A methionine, wedged in sequence between an aspartate and an arginine, stands out in a helix near the end of our target, a DUF2442 domain-containing protein from Caproicibacter. The starting design is a 67-residue minibinder, for which no reliable bound arrangement is predicted. Every structure and binding verdict here is computed, with no affinity measurements behind it.

Target sequence: MSRIIGVIPHDDYTLTIALSNGDKIILDMRKKVDTIFFQSLKSPEKFRNVHFEDKRIFWDGGTPNLPLGFTLDNILFDMRDE

Starting binder: MSVEEFYREVELAKKRGATVTMKEEPDKDKNGKPVLAPFFHIRASPNAPEFVGNIESALRHLKRLRQ

Predicted complex (target, then binder):
Amino acid sequence: MSRIIGVIPHDDYTLTIALSNGDKIILDMRKKVDTIFFQSLKSPEKFRNVHFEDKRIFWDGGTPNLPLGFTLDNILFDMRDE
Amino acid sequence: MSVEEFYREVELAKKRGATVTMKEEPDKDKNGKPVLAPFFHIRASPNAPEFVGNIESALRHLKRLRQ
């Protein structure tokens, strides 16, 4: 089972997510930072301060019940949702 | 896995609107030496996250997209 081993935030509001098996996911956050939930990440300083743990990606400012972020499963679901 | 199976899955994904491209990217051979190896960039739709992996990972990903 893959886990996140790296997250690189870019100036164009994309993330490169490196997985333990050598795969990568490139996630475009440009539309997401326009939503009410993620709008604080329009600040480049806040966007760059991204964290990861196991299968989670998150930023400061969330709560345990409502993290500011998402999981690998959320991302994989979005990859199928077309 | 066969190369024929991979190309078949690529064509099925493209019919559903996916893009699949190949780029040679840095990797390491079995002795740890740097080489360029083919990596496949797969996006199920224009707004979907992009997957990047080798041919085996790409095949598994393409099969997942069919589900």

Mutations are always in the binder, and each mutant is built on and compared with the template, meaning the best design so far.

## Mutant 1: position 65

If we mutate leucine 65 to phenylalanine, we see steady predicted binding. The new ring, in the binder's second helix, only grazes the target's Met79 and Arg80, apparently too lightly to matter. The template stays.

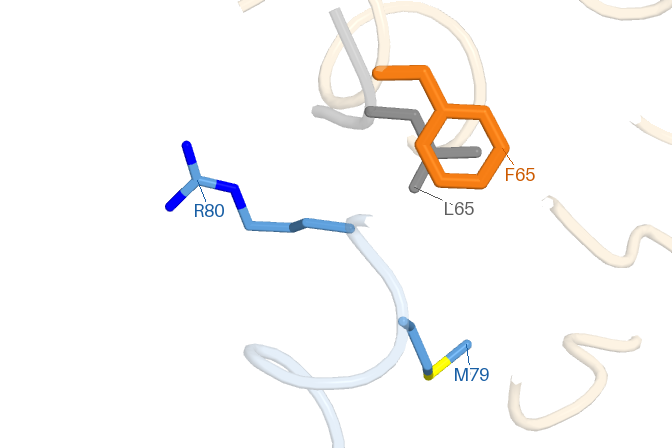
Leucine 65 to phenylalanine beside target Met79 and Arg80, with the old side chain gray, the new one orange and target residues blue. In every panel, a dashed line is a polar contact in that particular model; a bond that most other predictions lack is treated as absent in the text.

## Mutant 2: positions 44 and 65

In silico, alanine 44 to proline with leucine 65 to phenylalanine should leave affinity about where it is. Proline restricts a loop's backbone, but this mutant docks no more convincingly than the template, so neither change is kept.

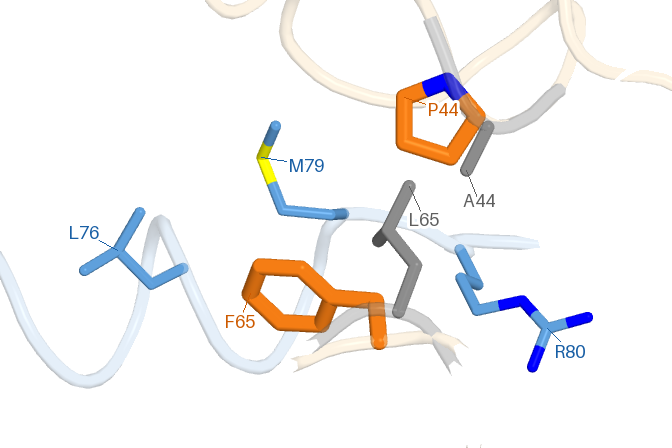
Leucine 65 to phenylalanine and alanine 44 to proline, with target Leu76, Met79 and Arg80.

## Mutant 3: position 48

The alanine 48 to asparagine variant behaves as a poorer binder in the model, and is dropped. This loop position becomes more polar, but neither design docks reliably, so no contact explains the decline.

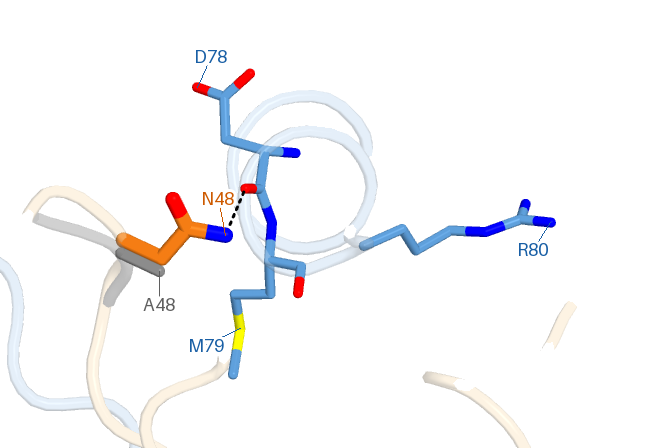
Alanine 48 to asparagine, with target Asp78, Met79 and Arg80.

## Mutant 4: position 61

For histidine 61 to lysine, the computed call is worse. A flexible, positive side chain replaces a ring in the second helix, and there is still no dependable interface to interpret. We keep the histidine.

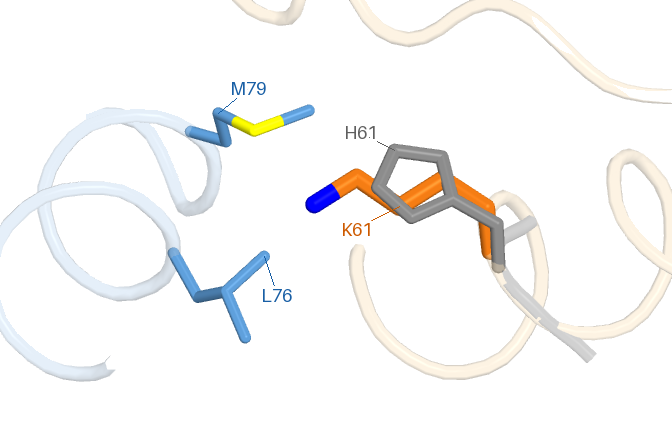
Histidine 61 to lysine, with target Leu76 and Met79.

## Mutant 5: position 61

Per the model, histidine 61 to phenylalanine probably boosts affinity. The binder now settles into a defined position, with Phe61 against the target's Met79. Methionine's greasy, sulfur-containing side chain pairs well with aromatic rings, which may be why phenylalanine helps where the more polar histidine and lysine do not. This becomes the template.

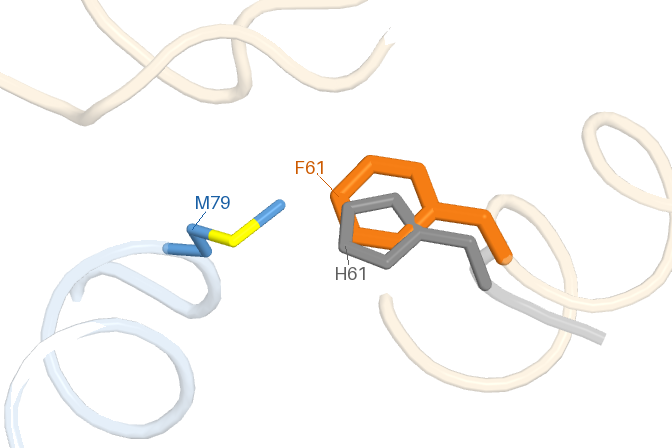
Histidine 61 to phenylalanine beside target Met79.

## Mutant 6: positions 49 and 51

Given proline 49 to isoleucine and phenylalanine 51 to histidine, the mutant is expected to fall far short of the template. Pro49 nestles from its loop against the target's Leu27, Ile75, Asp78 and Met79, while Phe51, in the third strand, lies against target Asp23 and Met79. With both replaced, docking becomes uncertain. Lost loop rigidity or a more polar ring could be responsible, and we keep both originals.

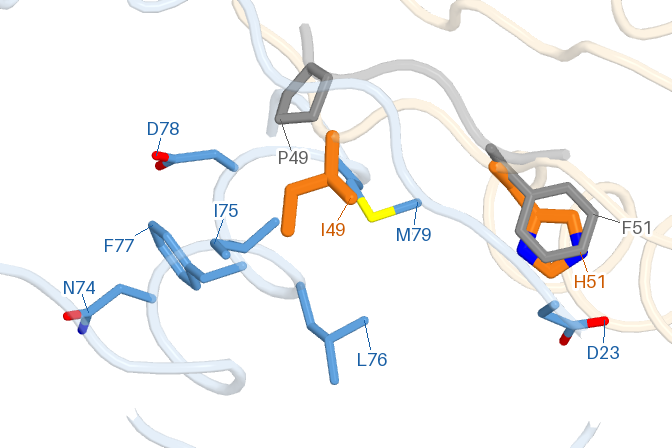
Proline 49 to isoleucine and phenylalanine 51 to histidine, laid onto the earlier design's pose, with target Asp23 and Asn74 through Met79.

## Mutant 7: positions 12, 34 and 61

If we introduce leucine 12 to alanine, proline 34 to isoleucine and phenylalanine 61 to histidine, we see much looser predicted binding. Leu12 in the first helix and Pro34 in the second strand make no lasting target contact, whereas Phe61 covers the target's Met79. The mutant no longer docks reliably and is discarded. Undoing mutant 5 is the likely cause, though the other changes could disturb the fold.

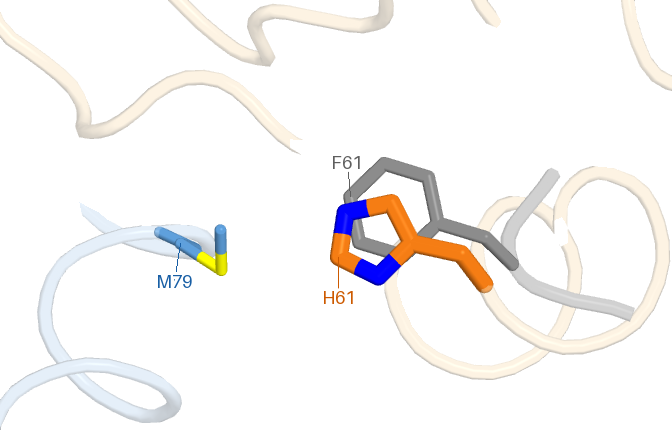
Phenylalanine 61 to histidine beside target Met79.

## Mutant 8: positions 12, 48 and 52

In silico, leucine 12 to lysine, alanine 48 to leucine and valine 52 to isoleucine together should lower affinity. In the template, Leu12 has no steady target contact and Ala48 just brushes the target's Asp78, Met79 and Asp81. Val52 pairs its backbone with target Lys24 and rests against Lys24 and Ile26. The mutant has no clear docking position, perhaps through crowding at 48 or 52, and is set aside.

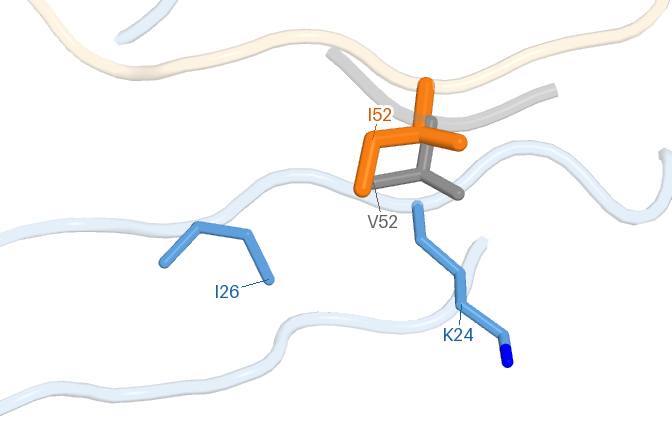
Valine 52 to isoleucine, with target Lys24 and Ile26.

## Mutant 9: position 67

The glutamine 67 to arginine variant is modelled as roughly equivalent to the template. Either terminal residue only skims the target's Arg80. The binder's Arg64 no longer sits close to that like charge, but this brings no clear benefit, so Gln67 stays.

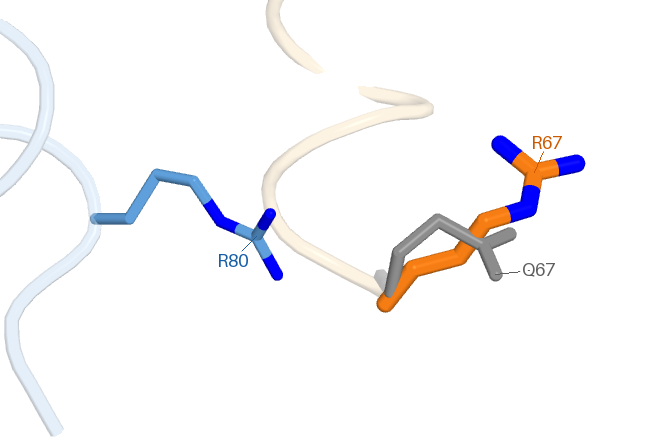
Glutamine 67 to arginine beside target Arg80.

## Mutant 10: position 50

For glutamate 50 to lysine, the predicted call is far worse. Glu50, in the third strand, hydrogen bonds backbone to backbone with the target's Ile26 and leans on it. Lysine could in principle do the same, yet reliable docking disappears. The contacts don't say why, though a positive charge may be unwelcome here. The template is unchanged.

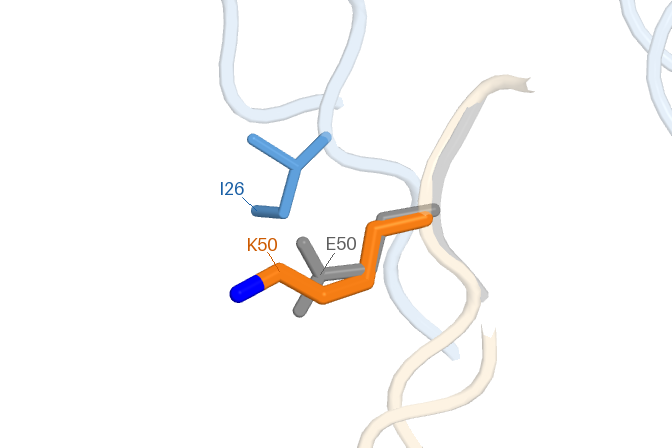
Glutamate 50 to lysine beside target Ile26.

## Mutant 11: positions 50 and 64

Per the model, glutamate 50 to isoleucine with arginine 64 to tryptophan probably raises affinity a great deal. Ile50 preserves the backbone bond and packing with the target's Ile26, now with a nonpolar side chain suited to strands. In the second helix, Arg64 has a backbone hydrogen bond to target Arg80 but puts two positive charges together. Trp64 instead lies against Leu76 and Arg80.

Both changes make chemical sense, and we cannot divide the credit. The pair enters the template, despite losing the bond from binder Asn47 to target Lys31 and the contact from binder Phe51 to target Met79.

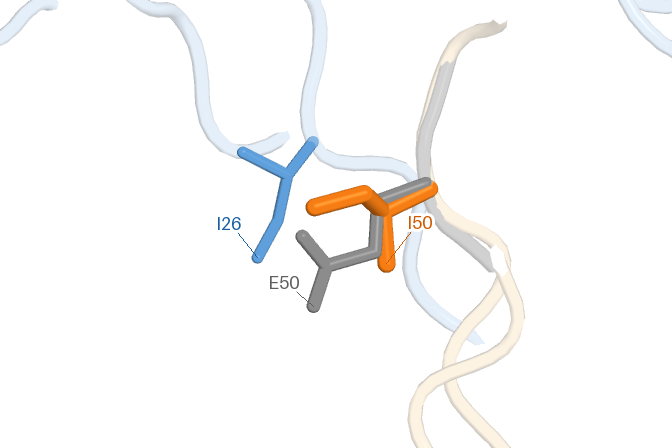
Glutamate 50 to isoleucine beside target Ile26.

## Mutant 12: positions 44, 45 and 47

Given alanine 44 to valine, serine 45 to arginine and asparagine 47 to glycine, the mutant is expected to surpass the template. In this loop, Val44 packs against the target's Met79, which alanine hardly reaches. Position 45 trades serine's hydrogen bond and packing with target Glu82 for arginine's bonds to the backbone of Asp78, Met79 and Asp81. That plausibly suits the end of a helix, where carbonyl oxygens are left exposed.

Gly47 gives up a faint touch on target Lys31. Elsewhere, Trp64 gains target Phe77 and Pro49 loses target Asp78. All three mutations carry forward, their separate contributions unknown.

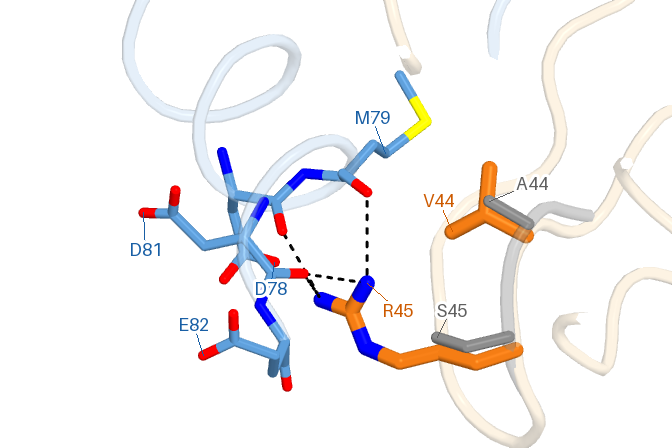
Serine 45 to arginine and alanine 44 to valine, with target Asp78, Met79, Asp81 and Glu82.

## Mutant 13: positions 50, 51 and 52

If we introduce isoleucine 50 to tryptophan, phenylalanine 51 to glutamine and valine 52 to tryptophan, we see far looser predicted binding. The template's strand pairs with the target's Lys24 and Ile26 and touches Asp23. The mutant docks differently, with none of the three positions in steady contact. Two tryptophans may be too bulky for this pairing, and we keep the old strand.

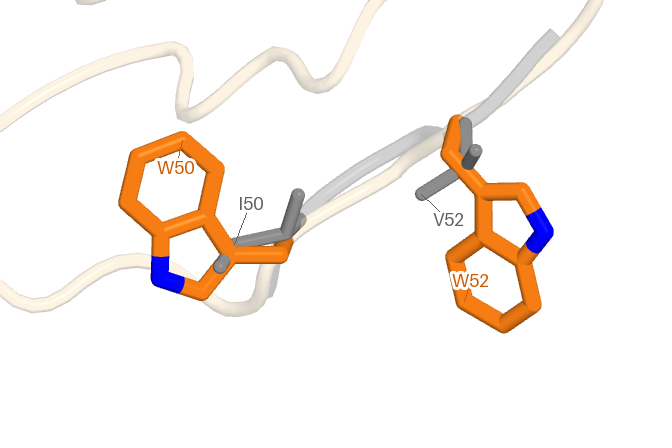
Valine 52 to tryptophan and isoleucine 50 to tryptophan, with the old binder laid onto the new pose and no target residue close enough to draw.

## Mutant 14: positions 44 and 51

In silico, valine 44 to isoleucine with phenylalanine 51 to methionine should lower affinity sharply. Val44 rests on the target's Met79 and Phe51 on its Asp23, and the mutant has no trustworthy bound arrangement. Both replacements are hydrophobic, which suggests that shape matters too. Neither is kept.

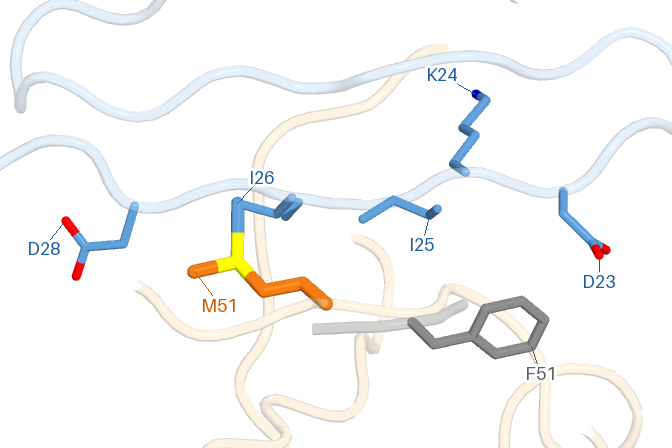
Phenylalanine 51 to methionine, with target Asp23, Lys24, Ile25, Ile26 and Asp28.

## Mutant 15: positions 25, 44 and 57

The variant with glutamate 25 to valine, valine 44 to isoleucine and serine 57 to alanine is modelled as a severely compromised binder. The first strand loses Glu25's salt bridge to the target's Lys24, and the second helix loses Ser57's hydrogen bond to target Asp23. Ile44 only glances off target Met79 and Arg80.

Arg45 also loses its bond to the Met79 backbone, and Trp64 leaves Phe77. New contacts from binder Arg60 to target Asp23, a salt bridge, and from Pro49 to Asp78 apparently cannot compensate. The template stands.

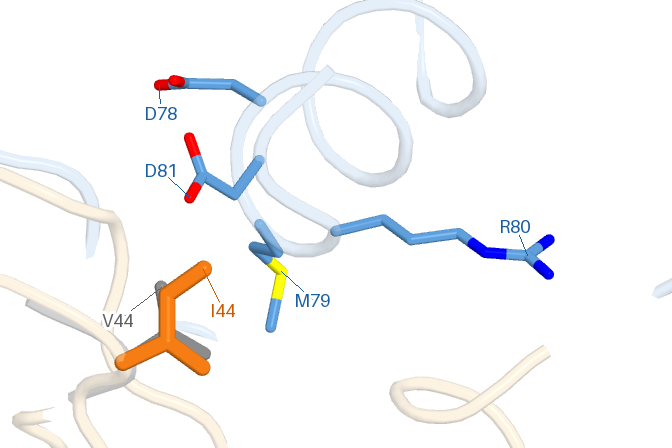
Valine 44 to isoleucine, with target Asp78, Met79, Arg80 and Asp81.

## Mutant 16: positions 45 and 65

For arginine 45 to aspartate with leucine 65 to serine, the computed call is worse. Aspartate cannot donate arginine's hydrogen bonds to the target backbone, and merely brushes Arg80. Ser65 swaps leucine's packing on target Arg80 for a backbone bond with Asp81. Binder Arg16 gains packing and a salt bridge with Asp81, and Pro49 regains Asp78, but Trp64 loses Phe77. The losses seem to outweigh the gains, and we drop the pair.

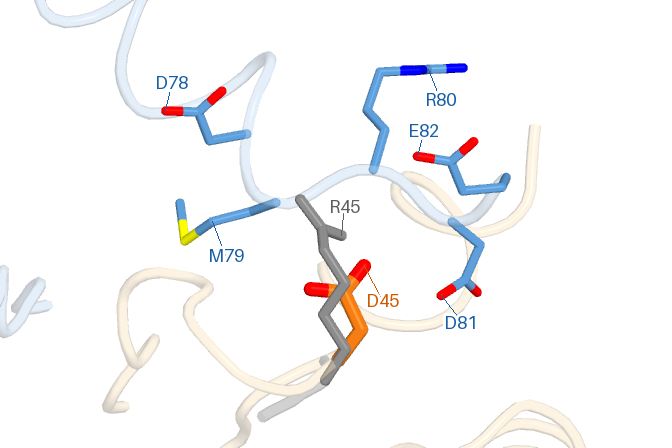
Arginine 45 to aspartate, with target Asp78 through Glu82.

## Mutant 17: position 64

Per the model, tryptophan 64 to tyrosine probably lowers affinity. Tyrosine still lies against the target's Leu76 and Arg80, and adds a hydrogen bond to the Leu76 backbone, but misses Phe77. Tryptophan's broader nonpolar face seems worth more than that bond, so it stays.

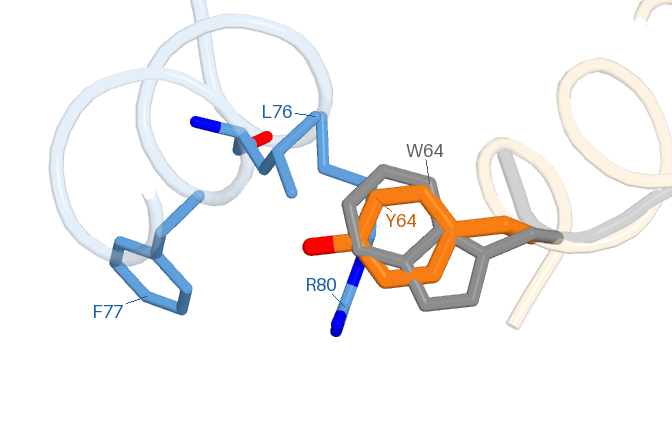
Tryptophan 64 to tyrosine, with target Leu76, Phe77 and Arg80.

## Mutant 18: position 61

Given phenylalanine 61 to proline, the mutant is expected to fall far below the template. Position 61 lets go of the target's Met79, and although Phe51 picks up that residue, binder Leu65 and Gln67 both lose their hold on target Arg80. Proline probably distorts the helix as well as removing the aromatic ring. Phe61 is retained.

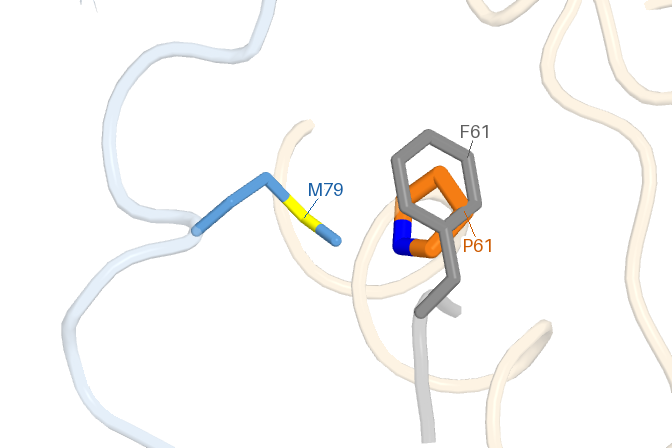
Phenylalanine 61 to proline, with target Met79.

## What this target wants

The best design is mutant 12, carrying Val44, Arg45, Gly47, Ile50, Phe61 and Trp64. It is predicted to bind far better than the start, through a confidently modelled interface.

Final binder: MSVEEFYREVELAKKRGATVTMKEEPDKDKNGKPVLAPFFHIRVRPGAPIFVGNIESALRFLKWLRQ

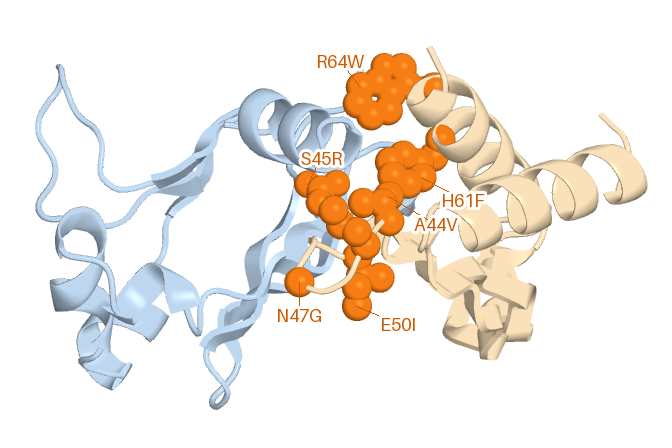
The final complex, with the target pale blue, the binder pale orange and side chains that differ from the start as orange spheres.

The predictions favor nonpolar cover for the target's helix. Its Met79 is enclosed by binder Phe61, Val44 and Pro49, the last also reaching Leu27 and Ile75. Tryptophan at binder position 64 spans target Leu76, Phe77 and Arg80, with Leu65 and the Gln67 backbone also holding Arg80. Single mutations directly support Phe61 and Trp64, while most other preferences come from combinations.

Along the target's strand, the predictions favor backbone pairing with Ile26 and Lys24 through compact, branched residues at binder positions 50 and 52, with Phe51 against target Asp23. The favored polar contacts run from binder Glu25 to target Lys24, from Ser57 to Asp23, and from Arg45 to the backbone at the helix end.

They disfavor lysine or proline at binder position 61, a return to histidine there, lysine at 50 and tyrosine at 64. Combinations that put tryptophans in the pairing strand, replace Phe51, enlarge Val44 to isoleucine or make position 45 acidic are also predicted to bind less well.